Engineer: Which residue stands out at the site on this target, a carrier domain-containing protein from Pseudomonadota?

Analyst: A serine at the start of a helix, beside a hydrophobic patch bordered by acidic side chains. Every structure and outcome we discuss is computed, and none is measured.

Engineer: The target sequence is: MEIHEEVLSLLDEVLCLDGRALSFDADTPLLGSLTELDSMAVIAVIQEIETRFGIEVPDDEVDGSSFATVGTVVDFVRRLSHA

The starting nanobody, numbered sequentially along its chain, is: QVQLQESGGGLVQPGSSLRLSCAASGFISKRSGLHWVRQAPGKGPEWVSIIILLLGETNYATSVKGRFSISRDNPSKTLYLQMNSLRPEDSAVYYCARDKLIYGSHYTDPRYFDYRGQGTQVTVSS

Here is the predicted structure of the unmutated complex.
Amino acid sequence: MEIHEEVLSLLDEVLCLDGRALSFDADTPLLGSLTELDSMAVIAVIQEIETRFGIEVPDDEVDGSSFATVGTVVDFVRRLSHA
Amino acid sequence: QVQLQESGGGLVQPGSSLRLSCAASGFISKRSGLHWVRQAPGKGPEWVSIIILLLGETNYATSVKGRFSISRDNPSKTLYLQMNSLRPEDSAVYYCARDKLIYGSHYTDPRYFDYRGQGTQVTVSS
Repeated sequence: MEIHEEVLSLLDEVLCLDGRALSFDADTPLLGSLTELDSMAVIAVIQEIETRFGIEVPDDEVDGSSFATVGTVVDFVRRLSHA
Repeated sequence: QVQLQESGGGLVQPGSSLRLSCAASGFISKRSGLHWVRQAPGKGPEWVSIIILLLGETNYATSVKGRFSISRDNPSKTLYLQMNSLRPEDSAVYYCARDKLIYGSHYTDPRYFDYRGQGTQVTVSS
């Protein structure tokens, strides 16, 4: 499954969006725009990224800026998956 | 290893203020919450407040909202609880605790937090 598609599925499930995330695109704003994405939700998304992609997110990579848009989340996952 | 040491408690009159400190050392992940929890004699632990380190968001138990304020000085790693308008029912041993925030869990159940200090006694009496 493509990273983009898996990220959309992950967002939909973690945030309980009932399919809404499946129509998001790379430019869709998240943190600060999507009310479901608060601090606990960001932490939950990071934990699920670690599980689904089999990666470990270092603490110094953990910040809110990676969650500005769907595209920034996808880029974050790609970068950590190739490290 | 994480170290958490509470201080700043005391005996005060109702309506007074106190500021509790929790000195923290060692590694604490940005994905953690730091909590204040209190325990009165013969009672179970009661969750008081959290600060979530990732974005600095805070929350409070209904019984203290508007009177207590949690904060953290990131350079010194010191956690604070400013307690205003103290009441006799606030009398307790106050603990700071770390919580590794887990998907789907509730962060207001203090039985599962990581406690390292002996707590600091706050006594509010007439």

How do they meet?

Analyst: The binder's CDR2 surrounds that serine, target Ser39. CDR3 lies against target Met40, Ile43 and Ala44 on the same helix, while CDR1 reaches target Glu50, Asp59 and Val62.

Engineer: With phenylalanine in place of Tyr107, does the binder attach better than before?

Analyst: No, it is predicted to attach less well. This CDR3 tyrosine has no stable contact with the target, and the mutant cannot be placed reliably, so the contacts don't explain why losing a hydroxyl matters.

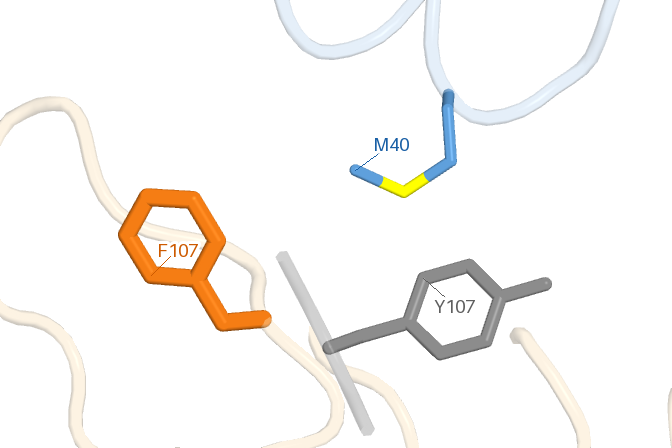
Phenylalanine (orange) in place of binder Tyr107 (gray), overlaid on the parent's pose, with target Met40 (blue). Here and below, any dashes link polar atoms that lie close in one sampled model; a bond that most other predictions lack is treated as absent in the text.

Engineer: Would asparagine in place of Leu101, with leucine in place of Ile102, tighten or loosen the binder's grip?

Analyst: Neither, by prediction, so the parent stays. In CDR3, Leu101 rests against target Met40 and Ile43. The polar asparagine gives up those contacts, but the new Leu102 reaches Met40, which may compensate. Binder Glu57 also comes near the similarly charged target Asp38.

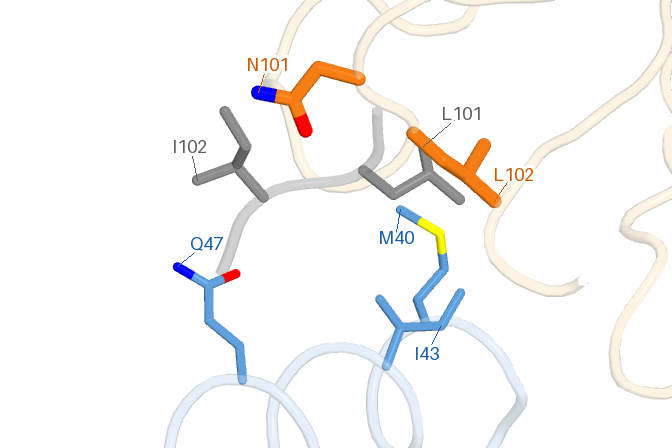
Asparagine and leucine in place of binder Leu101 and Ile102, with target Met40, Ile43 and Gln47.

Engineer: Does isoleucine in place of binder Leu55 strengthen binding?

Analyst: No, predicted binding gets much weaker. This CDR2 leucine fits against target Leu31 and Ser39, whereas the mutant has no dependable bound arrangement. Isoleucine is similarly hydrophobic but branches nearer the backbone, so shape probably matters here.

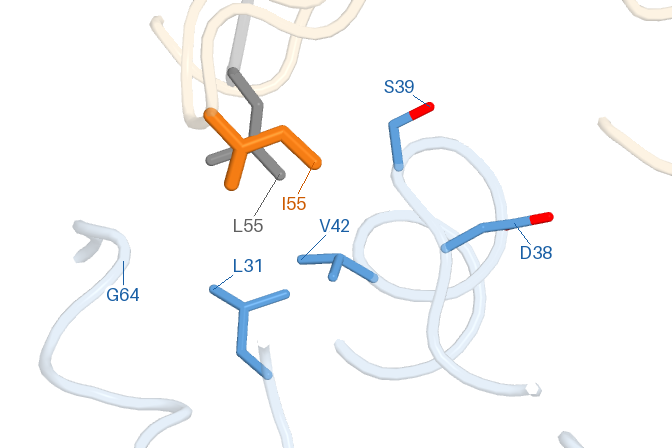
Isoleucine in place of binder Leu55, with target Leu31, Asp38, Ser39 and Val42.

Engineer: Does binding get worse or better with aspartate in place of binder Arg31 and phenylalanine in place of Tyr103?

Analyst: Far worse, the predictions say. Arg31 in CDR1 forms a salt bridge with target Glu50, hydrogen-bonds to the backbone of target Val57 and leans on target Ile43 and Val62. Tyr103 in CDR3 touches target Ala44. The mutant's position is uncertain. An acid facing Glu50 is a plausible cause, though the two mutations aren't separated.

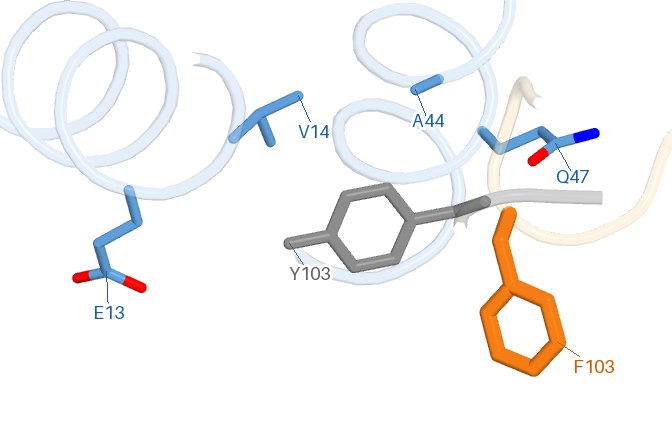
Phenylalanine in place of binder Tyr103, overlaid on the parent's pose, with target Ala44 and Gln47.

Engineer: Could proline in place of binder Tyr103 weaken the interaction?

Analyst: Unlikely; it is expected to strengthen it, and this mutant becomes the parent. Where tyrosine meets only target Ala44, proline meets Ile43, Ala44 and Gln47. Its compact ring may sit closer to the helix, and its restricted backbone may steady CDR3.

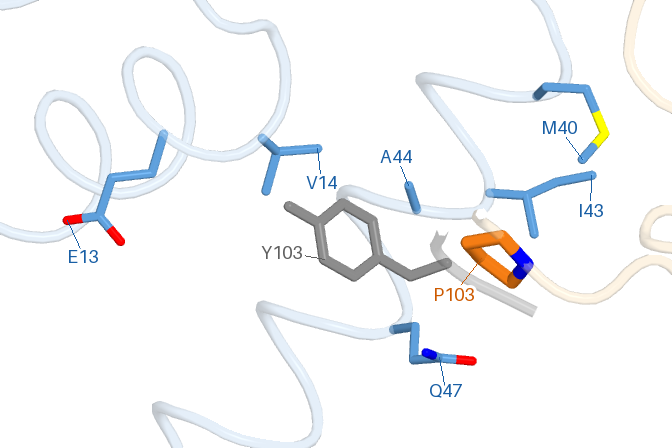
Proline in place of binder Tyr103, with target Met40, Ile43, Ala44 and Gln47.

Engineer: Should I worry about glycine in place of binder Arg31, together with leucine in place of Tyr107?

Analyst: Yes, binding is predicted to worsen sharply, with no convincing complex. Glycine removes the side chain that pairs with target Glu50, while leucine replaces a tyrosine that only grazes target Met40. The arginine looks the greater loss, but position 107 is also sensitive on its own.

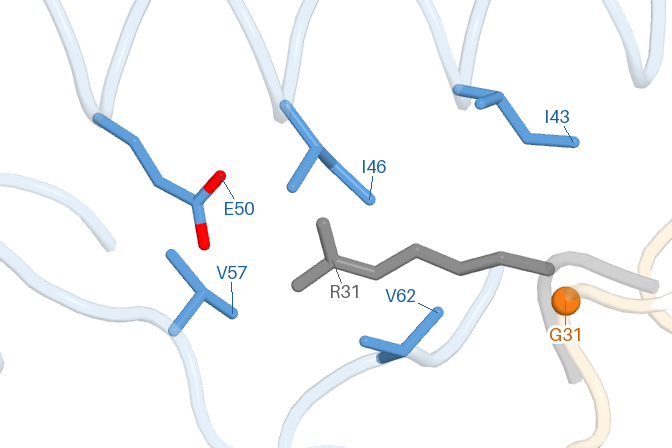
Glycine in place of binder Arg31, overlaid on the parent's pose, with target Ile43, Glu50, Val57 and Val62.

Engineer: Does the binder attach better with tyrosine in place of its Leu54?

Analyst: No, it is modelled as attaching far less well. This CDR2 leucine nestles against target Val42, Val62 and Asp63, and no reliable fit emerges with tyrosine. The long ring and its polar tip probably suit that largely hydrophobic space poorly.

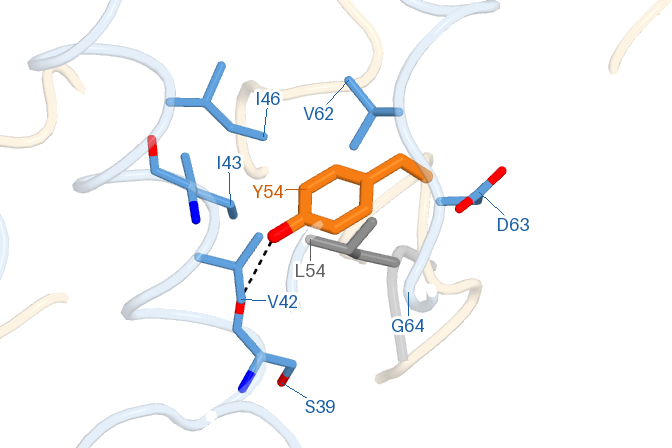
Tyrosine in place of binder Leu54, with target Val42, Ile43, Val62 and Asp63.

Engineer: Would tryptophan in place of binder Lys30 tighten or loosen the grip?

Analyst: Loosen it, by prediction. Lys30 in CDR1 hydrogen-bonds through its backbone to target Asp59, and it both touches target Val62 and bonds to that residue's backbone. Tryptophan spreads across target Ile43, Ile46, Asp59 and Val62 and bonds to the backbone of Asp59, while binder Phe27 and Ser29 gain contacts too. But binder Arg31 loses target Ile43 and Val57, and binder Leu54 loses target Val62. The big ring seems to gain surface at its neighbours' expense.

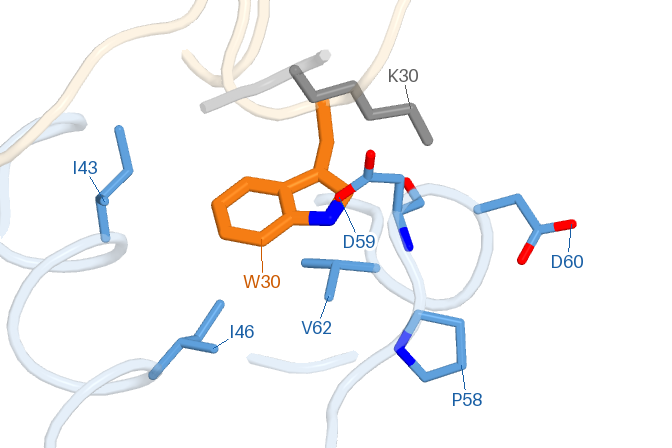
Tryptophan in place of binder Lys30, with target Ile43, Ile46, Asp59 and Val62.

Engineer: Does tyrosine in place of binder Arg31, plus glutamine in place of Leu55, strengthen binding?

Analyst: No, computed binding gets much weaker, and the binder's placement becomes unclear. Tyrosine cannot form the salt bridge to target Glu50, and glutamine puts a polar amide where leucine meets target Leu31 and Ser39. Either or both could be responsible.

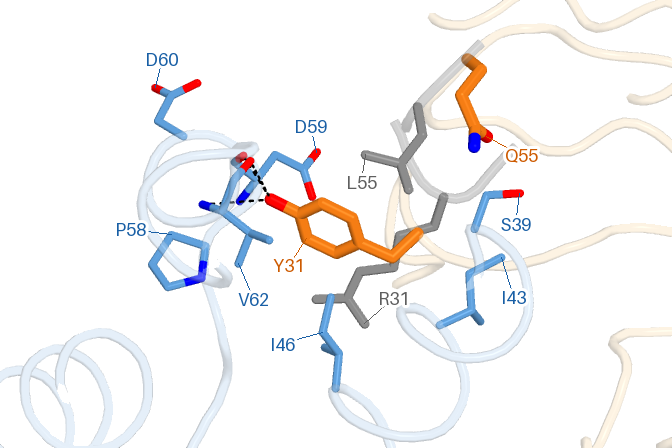
Tyrosine and glutamine in place of binder Arg31 and Leu55, with target Ser39, Ile43, Asp59 and Val62.

Engineer: Is binding worse or better with isoleucine in place of binder Arg31 and histidine in place of Leu101?

Analyst: Much worse is the prediction, with no trustworthy structure to inspect. Isoleucine offers neither arginine's charge nor its side-chain hydrogen bonds, and histidine brings polarity to the spot facing target Met40 and Ile43. Their shares of the loss are unknown.

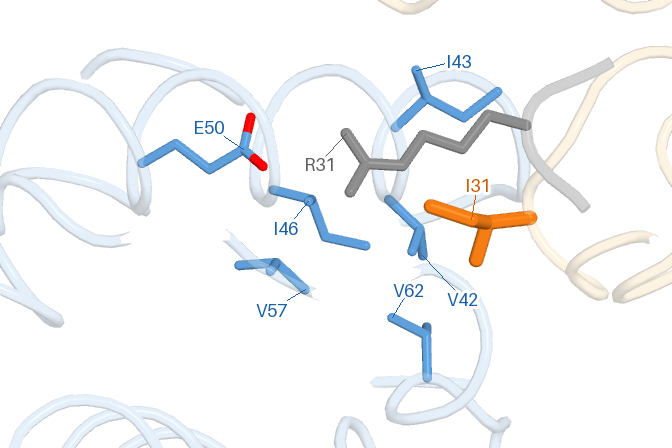
Isoleucine in place of binder Arg31, with target Ile43, Glu50, Val57 and Val62.

Engineer: Could glutamate in place of binder Lys30 weaken the interaction?

Analyst: Yes, it is expected to weaken it greatly. Lysine's links to target Asp59 and Val62 vanish, and glutamate makes no lasting contact. Binder Ser29 also loses its hydrogen bond to Asp59, although binder Arg31 gains a salt bridge there. This acidic stretch of the target probably repels the new negative charge.

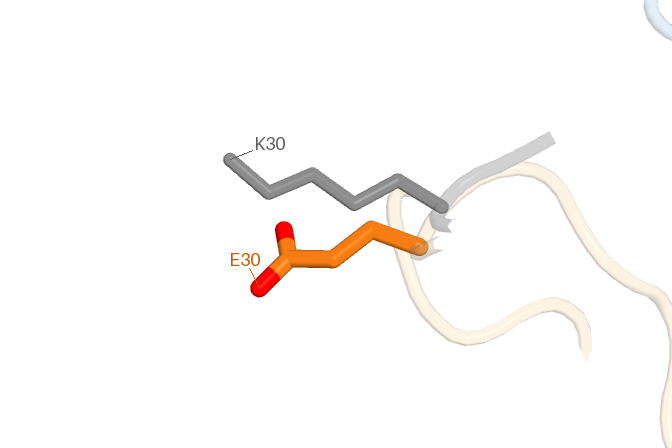
Glutamate in place of binder Lys30, with the parent overlaid on the mutant's pose and no target residue near enough to draw.

Engineer: Should I worry about glycine in place of binder Ile52?

Analyst: Yes, binding is predicted to worsen greatly. Ile52 in CDR2 covers target Ser39 and Met40, and the mutant finds no clear seat. Glycine probably leaves that surface bare and may make the loop floppier.

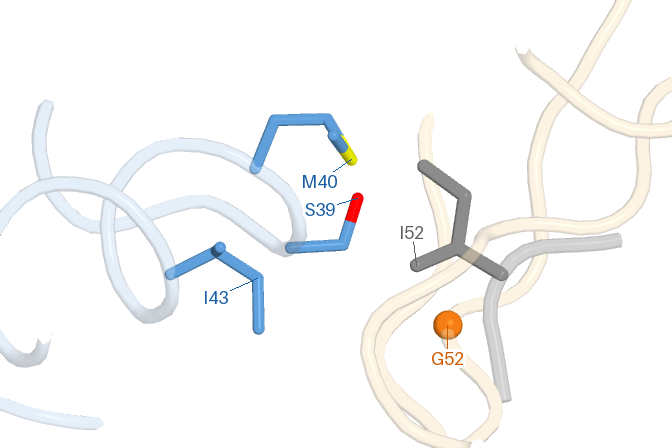
Glycine in place of binder Ile52, with target Ser39, Met40 and Ile43.

Engineer: With glycine in place of its Leu54, does the binder attach better?

Analyst: No, predicted attachment is far poorer, and the complex is ill defined. No side chain remains to meet target Val42, Val62 and Asp63. Taken with the tyrosine mutant, this suggests a space that needs filling but has limited room.

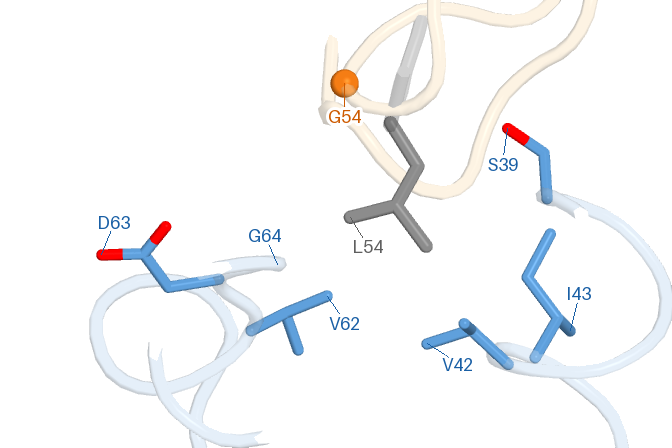
Glycine in place of binder Leu54, overlaid on the parent's pose, with target Val42, Val62 and Asp63.

Engineer: Would isoleucine in place of binder Leu54 tighten or loosen the grip?

Analyst: Tighten it, as modelled, so Ile54 joins Pro103 in the parent. It keeps target Val42 and Val62, gives up Asp63 and adds Ser39 and Ile43. Its earlier branch seems to turn the same bulk toward the helix. The identical swap at binder position 55 fares badly, so local shape appears decisive.

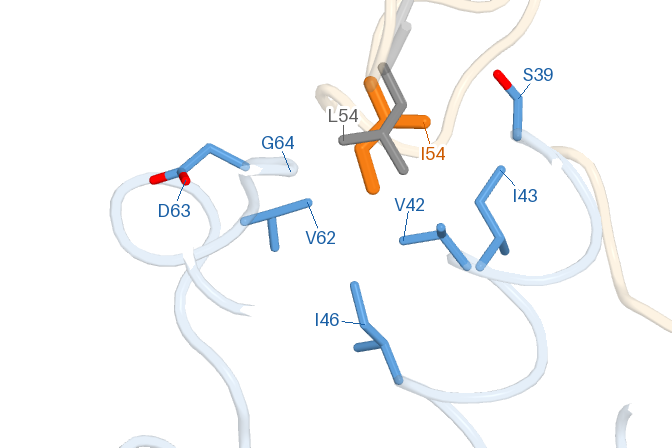
Isoleucine in place of binder Leu54, with target Ser39, Val42, Ile43 and Val62.

Engineer: Does phenylalanine in place of binder Ile52, with histidine in place of Ser105, strengthen binding?

Analyst: No, predicted binding stays about the same, and the parent is kept. Phenylalanine covers target Ser39 and Met40 as isoleucine does, and neither serine nor histidine at this CDR3 position holds a contact. Binder Glu57 is no longer close to the like charge of target Asp38, but binder Pro103 loses target Ile43 and Ala44. Those shifts may cancel.

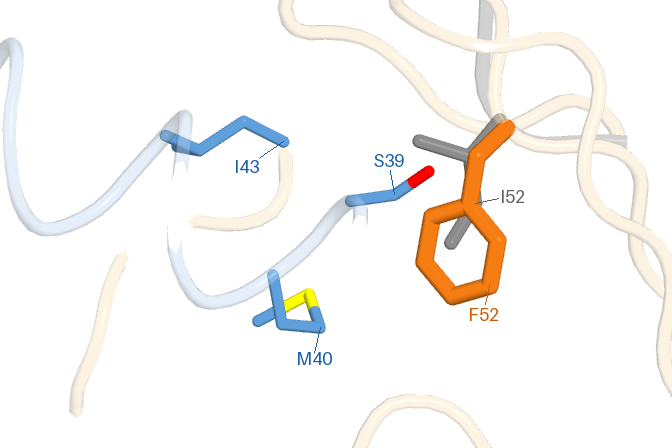
Phenylalanine in place of binder Ile52, with target Ser39, Met40 and Ile43.

Engineer: Does binding get worse or better with phenylalanine in place of binder Ile52 and arginine in place of Ser105?

Analyst: Better, by prediction, and both mutations are carried forward. Phe52 again covers target Ser39 and Met40, while Arg105 only brushes Met40. Binder Glu57 is again clear of target Asp38 and stops pressing against Ser39, and binder Tyr107 loses Met40. Only position 105 differs from the previous mutant, so arginine outdoes histidine alongside Phe52. Its contacts hardly explain why, though longer-range attraction to this acidic target is possible.

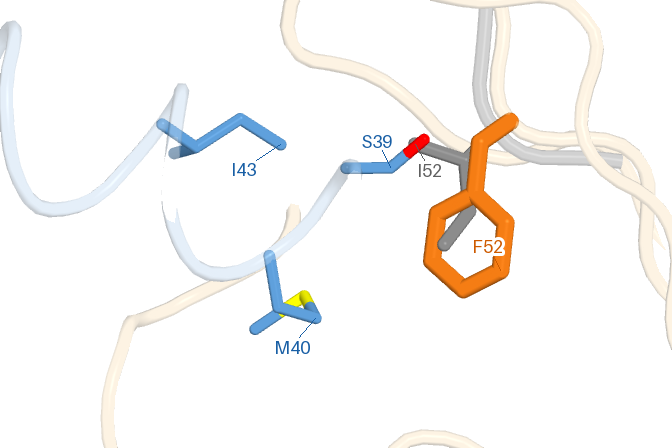
Phenylalanine in place of binder Ile52, shown beside target Ser39, Met40 and Ile43.

Engineer: Which design is best overall?

Analyst: That one, carrying Phe52, Ile54, Pro103 and Arg105. It is predicted to bind far better than the start, with a confidently modelled interface. Its sequence is: QVQLQESGGGLVQPGSSLRLSCAASGFISKRSGLHWVRQAPGKGPEWVSIIFLILGETNYATSVKGRFSISRDNPSKTLYLQMNSLRPEDSAVYYCARDKLIPGRHYTDPRYFDYRGQGTQVTVSS

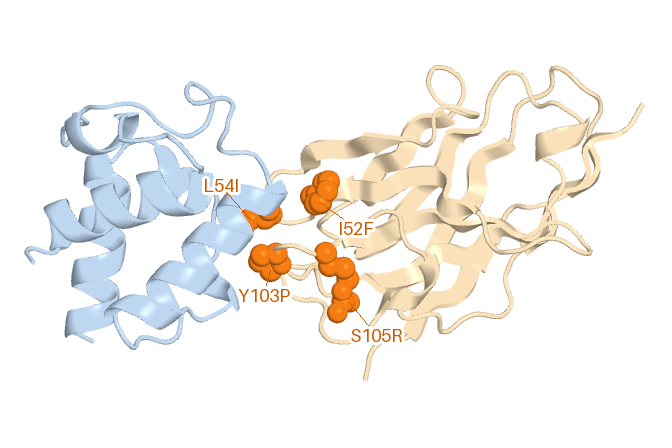
The whole final complex, with the target pale blue, the binder pale orange and the side chains that differ from the start as orange spheres.

Engineer: So what does this target want from a binder?

Analyst: The predictions favor closely fitted hydrophobic side chains around target Ser39 and its helix. In the binder's CDR2, that means isoleucine or phenylalanine at 52, isoleucine at 54 and leucine at 55, with Glu57 hydrogen-bonding to the serine. In CDR3 they favor proline at 103, a leucine at 101 or 102 to cover target Met40, and arginine at 105, at least alongside Phe52.

Toward target Glu50 and Asp59, they favor keeping the binder's positive, hydrogen-bonding Lys30 and Arg31, though the case for Arg31 rests on its contacts and on double mutants. They argue against negative charge or a bulky ring at binder position 30, glycine at 52 or 54, tyrosine at 54, isoleucine at 55 and phenylalanine at 107.